User: I have a target, an LTD domain-containing protein from unclassified Halobacteriales (possibly just one domain of it), and a 66-residue minibinder. How does the starting design sit?

Target: MQTDRNNQNENGTARTSDSARSPTEIETAEPVSEDIEIQAYSGADEGTMRSRERVEITNTSQELFDFGGFEIVIDGNERYTLEPETLLYPGSPIVLYTSGTKRPREILQMDPPIYEIHAGFEGSTLEGTGTIEIIRENGKTLVETKYDVR

Starting design: MSLQAELDEAERELRRAFDRLQRIKRRIAREGASPESRRELRRLQREFFHAYVDYRDWKRAVEEAQ

Computed backbone of the complex, before any changes:
Amino acid sequence: MQTDRNNQNENGTARTSDSARSPTEIETAEPVSEDIEIQAYSGADEGTMRSRERVEITNTSQELFDFGGFEIVIDGNERYTLEPETLLYPGSPIVLYTSGTKRPREILQMDPPIYEIHAGFEGSTLEGTGTIEIIRENGKTLVETKYDVR
Amino acid sequence: MSLQAELDEAERELRRAFDRLQRIKRRIAREGASPESRRELRRLQREFFHAYVDYRDWKRAVEEAQ
């Protein structure tokens, strides 16, 4: 008999849900810049995948972070404040789509969950080179990186 | 290739990415994690997520053509 408490084989096609909305039972830590990797994608056709212009923010630590209230700033201009309880799980990204229609966030119930954010900035935001900053709720910069999608 | 054929191929790629991800997870469960295996796990998680998005996009395209 298998005694695995977490051997549930979650399909990545699961529906979005708010099951992670029990924050009083979820311990989170305070991130530092070394915990965070940022990757920008221009949305150009890249071989086997057609993807929208987006920023992927990845947690490289073993700690769970709540990025609610943090602000993502692109090129010192386009800004998006993450909704409360936007969780960044170990090894998983928060994905911020910079183009397209602004709409409510989605939670993909993968293992671990992935939060998709639809900022809906006008036009193309990620072109050429620039900067991406993540700003803590208190206004201090958590991390800043350069991107180059040329 | 037809929209359905594109969706079918995206679904197969999603299955393969899932299988690779499950394989690394089982290895880590058996042998413990290392900096290298954690990096590989993150890479495979990203690949699986990208395969899922591609599948979702083709699925929507098929639905819109109906």
């Amino acid at each position: 008999m298998q005694t695995d408490r977490n051997n549930q084989n979650e399909n990545g096609t699961a529906r979005t849900s708010d099951s992670a909305r029990s924050p009083t039972e979820i311990e989170t830590a305070e991130p530092v810049s070394e915990d965070i990797e940022i990757q920008a994608y221009s949305g150009a056709d890249e071989g086997t995948m057609r993807s929208r212009e987006r920023v992927e923010i990845t947690n490289t630590s073993q700690e769970l972070f709540d990025f609610g209230g943090f602000e993502i700033v692109i090129d010192g201009n386009e800004r998006y404040t993450l909704e409360p309880e936007t969780l960044l799980y170990p090894g998983s990204p928060i994905v911020l789509y910079t183009s397209g229609t602004k709409r409510p966030r989605e939670i993909l119930q993968m293992d671990p969950p992935i939060y998709e954010i639809h900022a809906g900035f006008e036009g193309s935001t990620l072109e050429g080179t620039g900067t991406i900053e993540i700003i803590r709720e208190n206004g201090k910069t958590l991390v800043e990186t350069k991107y180059d999608v040329r | 290739m037809s929209l359905q054929a594109e969706l079918d191929e995206a679904e197969r790629e999603l299955r393969r990415a899932f299988d690779r991800l499950q394989r690394i997870k089982r290895r880590i469960a058996r042998e413990g994690a290392s900096p290298e295996s954690r990096r590989e796990l993150r890479r495979l998680q990203r690949e699986f997520f990208h395969a899922y998005v591609d599948y979702r996009d083709w699925k929507r395209a098929v639905e819109e053509a109906q």

Expert: The structures and outcomes here all come from computation, not from experiment. The binder lays its second helix across the target's strands and neighbouring loops. Its F49 rests on a nonpolar patch formed by the target's V95, L108, M110 and I114, flanked by binder F48 and Y52. Around this core, binder R46 and R56 form salt bridges with the target's E56 and E116, respectively. From the first helix, K25 reaches the target's D111.

User: What does Q45L do in the first trial?

Expert: Binder Q45, on the second helix, only grazes the target's G91, D111 and P112. With leucine, predicted affinity rises. L45 settles against target S92 and P112, probably because a nonpolar side chain suits the proline ring better than an amide does. This design becomes the template, the best so far, on which further swaps are made.

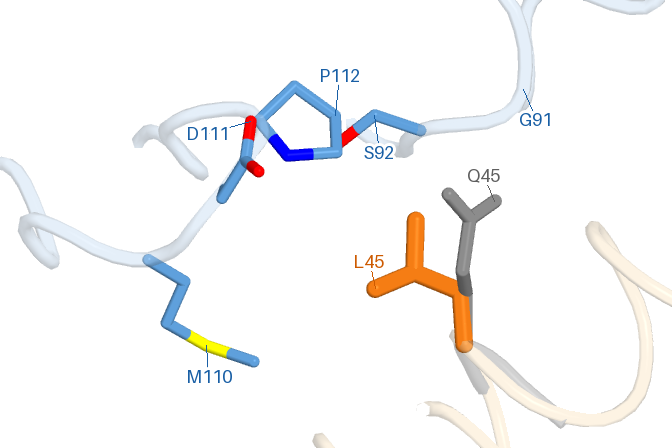
Q45L beside target G91, S92 and P112, with the old side chain gray, the new one orange and target residues blue. Each close-up shows one of several predicted models, with close polar atoms joined by dashes; the text counts only contacts that most of the models share.

User: And R56Q?

Expert: Binder R56, further along that helix, pairs with the target's E116. Predicted affinity falls sharply, and no reliable pose emerges. Glutamine is shorter and uncharged, so losing the salt bridge is a likely cause. The template keeps its arginine.

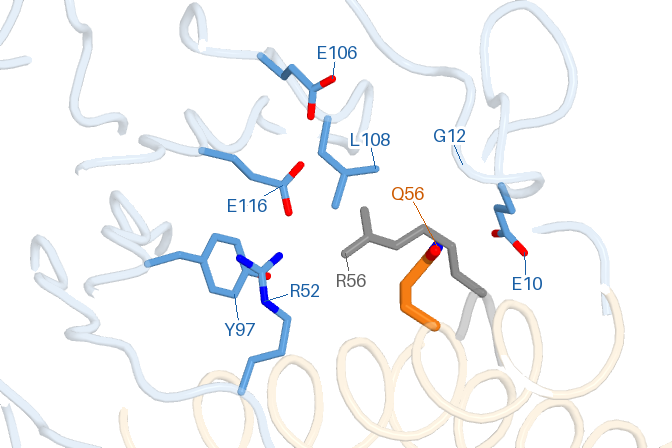
R56Q with target Y97, L108 and E116.

User: What about reversing a charge with R46E?

Expert: In the template, binder R46 forms salt bridges with the target's E37 and E56 and hydrogen-bonds to its T58. The swap brings a steep fall in predicted affinity and is dropped. The binder cannot be placed with confidence, plausibly because the new glutamate would face two other negative charges.

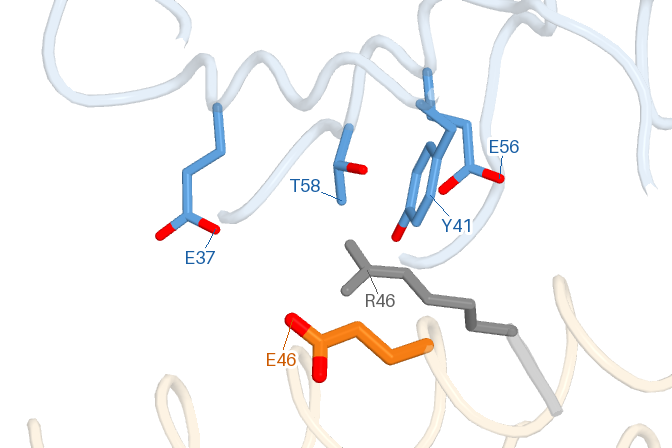
R46E with target E37, E56 and T58.

User: How does K25Y+R42H+W58L fare?

Expert: Binder K25 holds the target's D111 by a salt bridge and a backbone hydrogen bond. On the second helix, R42 lies against target T60 and G91, and W58 against target M49. Predicted affinity falls a long way, so the template stands. The binder adopts a different pose, with Y25 on target T58 and G91, H42 hydrogen-bonded to target Q39, and L58 without a lasting contact. Losing the D111 link may contribute, but the swaps cannot be separated here.

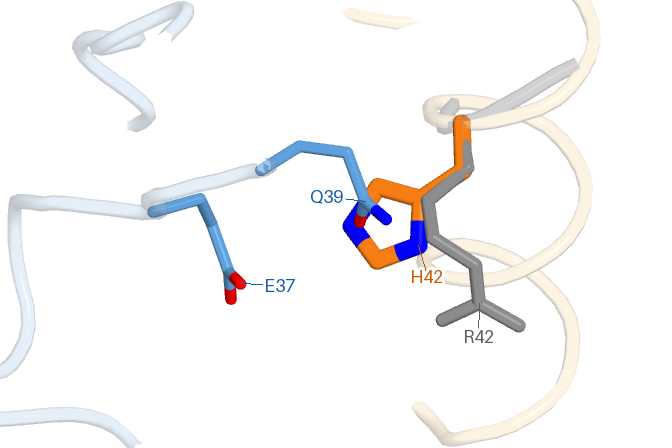
R42H with target E37 and Q39, the old binder laid onto the new pose.

User: What happens with F48M+F49V+D57V?

Expert: Binder F48 touches the target's M110, F49 covers the nonpolar patch, and D57 lies against the target's M49. There is a large fall in predicted affinity, with no dependable pose, and none of the swaps is kept. Valine may be too small to cover the patch as phenylalanine does, though that swap is not tested alone.

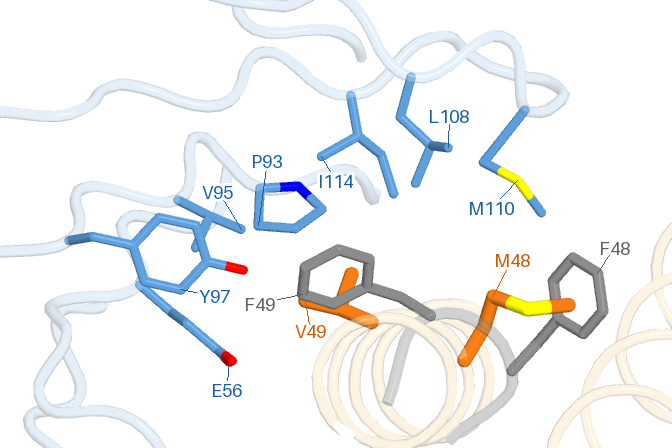
F49V and F48M with target V95, L108, M110 and I114.

User: And W58Y by itself?

Expert: Binder W58 leans on the target's M49. With tyrosine, predicted affinity is about unchanged. Y58 makes no consistent contact, and binder H50 loses its packing on target Y41 and E56, but binder V53 picks up target M49. That may compensate, suggesting tryptophan is not essential here. The template stays as it is.

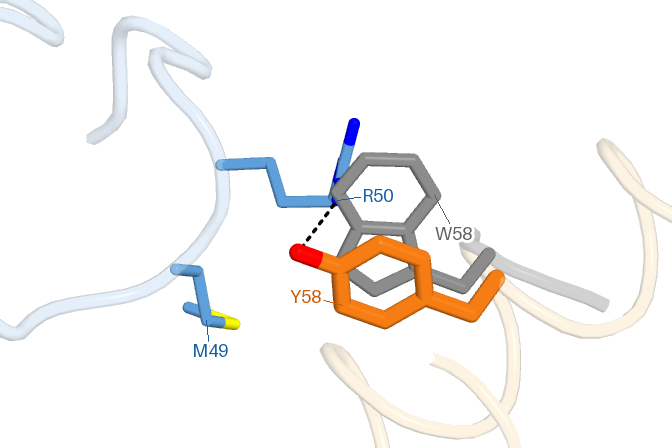
W58Y with target M49 and R50.

User: What comes of K25N+D57I+W58L?

Expert: Binder K25 grips the target's D111, while D57 and W58 both touch the target's M49. Predicted affinity falls heavily, no trustworthy pose is found, and the set is discarded. Asparagine cannot keep the salt bridge, and both contacts with the methionine are altered at once, so either region could be responsible.

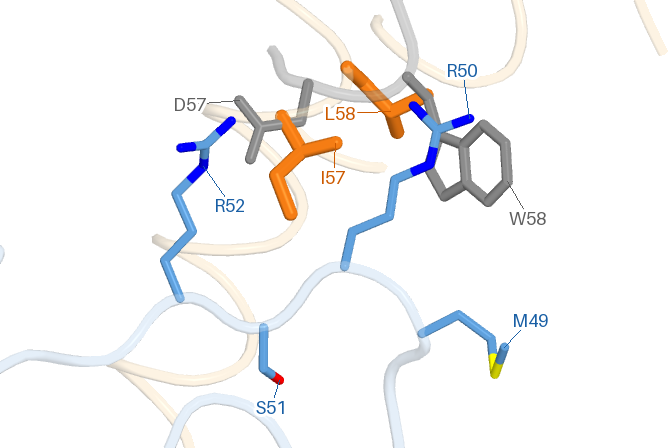
D57I and W58L with target M49, R50 and S51.

User: How about R46M+V53Y+W58Y?

Expert: Binder R46 engages the target's E37, E56 and T58, V53 just brushes its Y97 and E116, and W58 meets its M49. Together the swaps make predicted affinity fall steeply, leaving the pose uncertain and the template unchanged. Since W58Y alone makes little difference, suspicion rests on the lost charge at binder position 46, the added bulk at 53, or both.

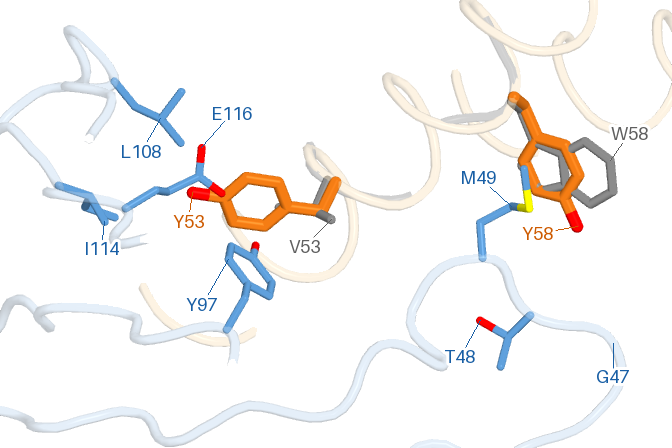
V53Y and W58Y with target M49, Y97 and E116, the variant laid onto the earlier design's pose.

User: What does V53L do?

Expert: Binder V53, on the second helix, is only just within reach of the target's Y97 and E116. Predicted affinity rises, and the swap joins the template. L53 packs against target M49 and R50, and binder D57 gains hydrogen bonds to the backbone of both, plus contact with target T48. Leucine's extra reach seems to secure this region, outweighing the packing that binder F49 loses on target M110 and binder H50 on target E56.

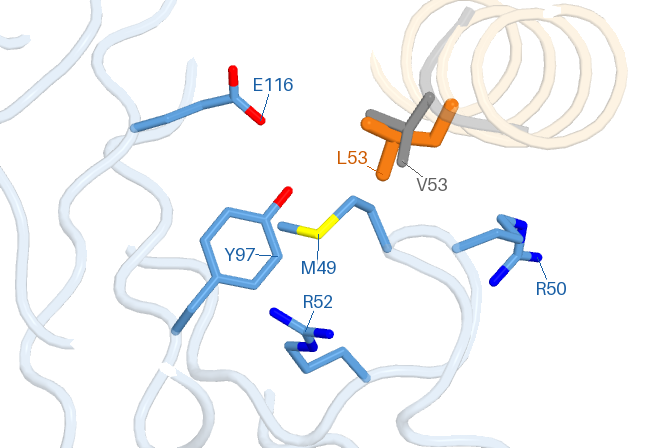
V53L with target M49, R50, Y97 and E116.

User: And trimming a side chain with R38A?

Expert: Binder R38, early in the second helix, rests against the target's Q62. Predicted affinity holds roughly level. Alanine scarcely reaches the glutamine, so this peripheral contact appears to add little. The template retains R38.

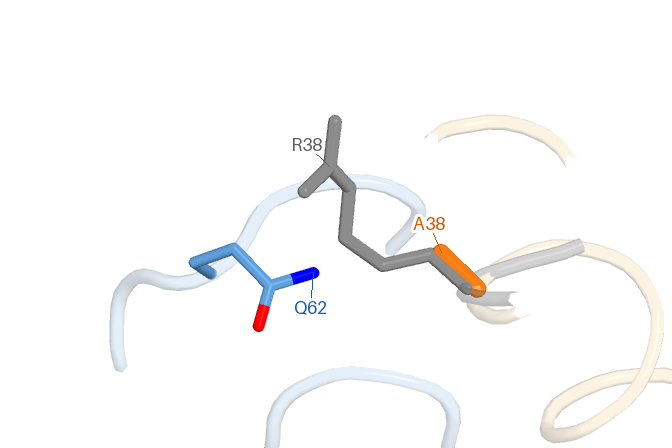
R38A with target Q62.

User: What is the effect of R42F?

Expert: Binder R42 lies over the target's T60 and G91. The swap gives a rise in predicted affinity and is carried forward. F42 keeps both contacts and adds target S61 and P90, probably because a flat ring fits well against these loops, where arginine has no salt bridge. The pose shifts too. Among other changes, binder L45 moves from target S92 to G91, binder F49 gains target P93 and M110, and binder R46 loses its bridge to target E56.

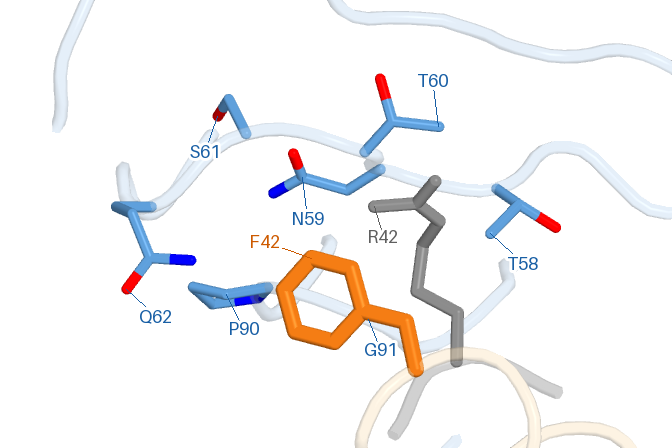
R42F with target T60, S61, P90 and G91.

User: What about R56K, which keeps the charge?

Expert: Binder R56 now hydrogen-bonds to the target's Y97 as well as pairing with its E116. Predicted affinity falls sharply, so arginine stays. Lysine preserves the salt bridge but not the hydrogen bond, and the pose moves, taking binder F49 and Y52 off target M110 and breaking binder R38's hydrogen bond to target Q62. Charge alone seems insufficient: arginine's broad guanidinium group can serve both partners at once.

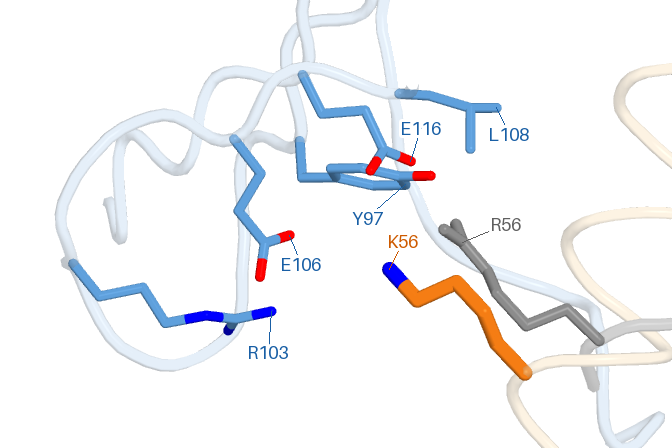
R56K with target Y97, L108 and E116.

User: And K25W?

Expert: Binder K25 binds both the side chain and the backbone of the target's D111. With tryptophan, the fall in predicted affinity is large, and the swap is not kept. W25 hardly meets the aspartate. Binder A61 gains target M49, but binder Y52 loses target M110 and binder E64 loses a salt bridge to target R50. The lysine probably tethers the first helix, which fits the falls in both combined trials that replace it.

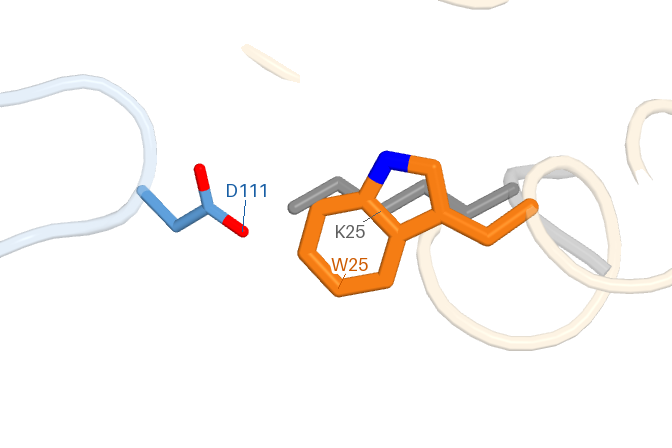
K25W with target D111.

User: How does L14Y+F48D+R60F turn out?

Expert: Binder L14, on the first helix, has no regular target contact. On the second, F48 sits against the target's M110 and R60 skims its R50. Predicted affinity rises, and all three swaps enter the template. Y14 and D48 only graze target M110, and F60 has no stable partner. Binder W58 gains packing on target E46, while binder F49 loses target M110 and binder E64 loses its bridge to target R50. These contacts do not explain the rise, and no single swap can be credited.

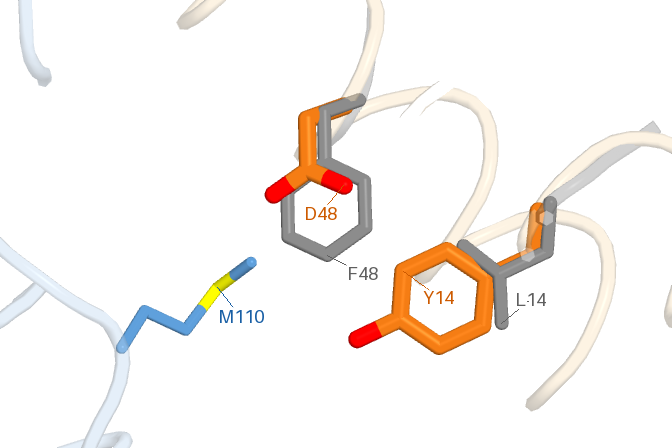
F48D and L14Y with target M110.

User: What if position 42 goes back, with F42R?

Expert: Binder F42 spans the target's T60, S61, P90 and G91. Predicted affinity falls markedly on the return to arginine. R42 reaches only T60 and G91 of these, and binder W58 comes away from target E46. This agrees with the forward swap and supports the idea that the ring's wider coverage matters. F42 remains.

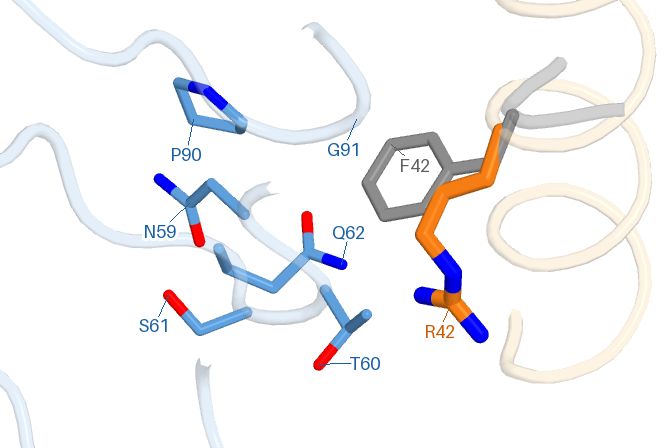
F42R with target T60, S61, P90 and G91.

User: And A61V?

Expert: Binder A61, near the end of the second helix, touches the target's M49. There is no real change in predicted affinity. Valine meets the same methionine and nothing new, so the extra bulk seems tolerated but unhelpful. The template keeps alanine.

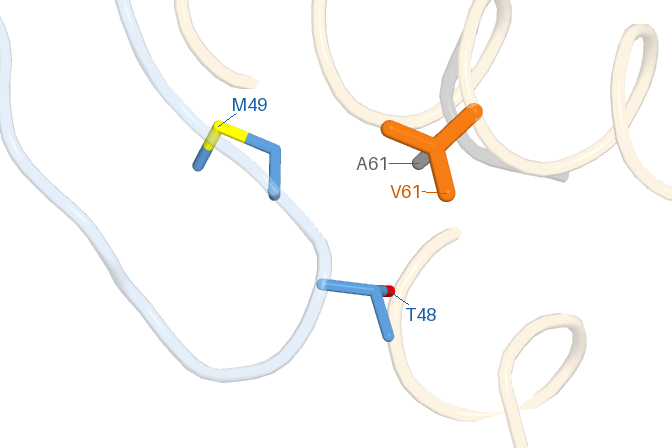
A61V with target T48 and M49.

User: What does L45V do?

Expert: Binder L45 nestles against the target's G91 and P112. Predicted affinity falls by a wide margin, and leucine is retained. V45 still touches target P112 but trades G91 for S92. Further along, binder D57 gains contact with target R50, while binder W58 loses target E46 and M49. Being nonpolar is apparently not enough: valine is shorter and less suited to a helix, which may change how the binder sits.

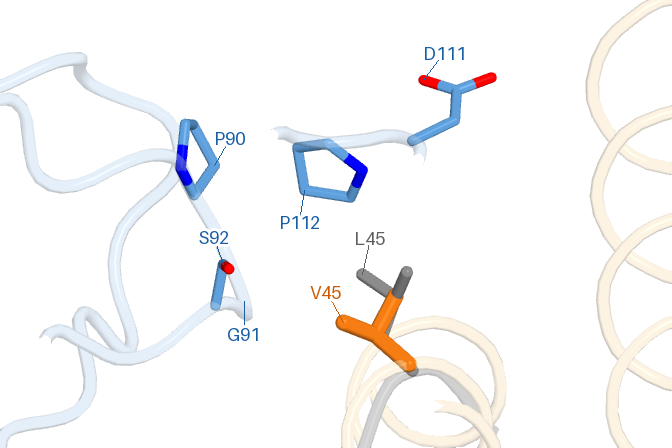
L45V with target G91, S92 and P112.

User: Which design is best overall?

Expert: It is the template carrying L14Y+R42F+Q45L+F48D+V53L+R60F. Its predicted affinity is far above the starting design's, and its interface is modelled with confidence.

Final design: MSLQAELDEAEREYRRAFDRLQRIKRRIAREGASPESRRELFRLLREDFHAYLDYRDWKFAVEEAQ

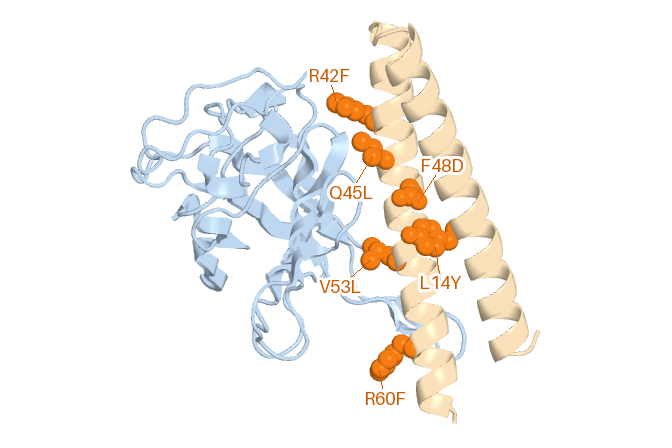
The whole final complex, with the target pale blue, the binder pale orange and side chains that differ from the start as orange spheres.

User: So what does this target want from a binder?

Expert: The predictions favor a helix with well-fitted nonpolar side chains, backed by positive anchors. On the binder, that means phenylalanine at 42 over the target's T60, S61, P90 and G91, and leucine at 45 against its G91 and P112. Binder F49 covers target P93, V95, L108 and I114, though it is never varied alone. Leucine is favored over valine at binder position 53, even though its packing does not persist in the final model.

The favored anchors are binder K25 for target D111, binder R46 for target E37, and binder R56 for target Y97 and E116. Binder positions 38, 58 and 61 tolerate the single swaps tried. Binder E6 and D54 remain close to the like charge of target E46, a possible weakness that no trial addresses.

The predictions argue against removing or reversing the anchors' charges, against arginine at binder position 42, and against even modest-looking substitutes such as valine at 45 or lysine at 56.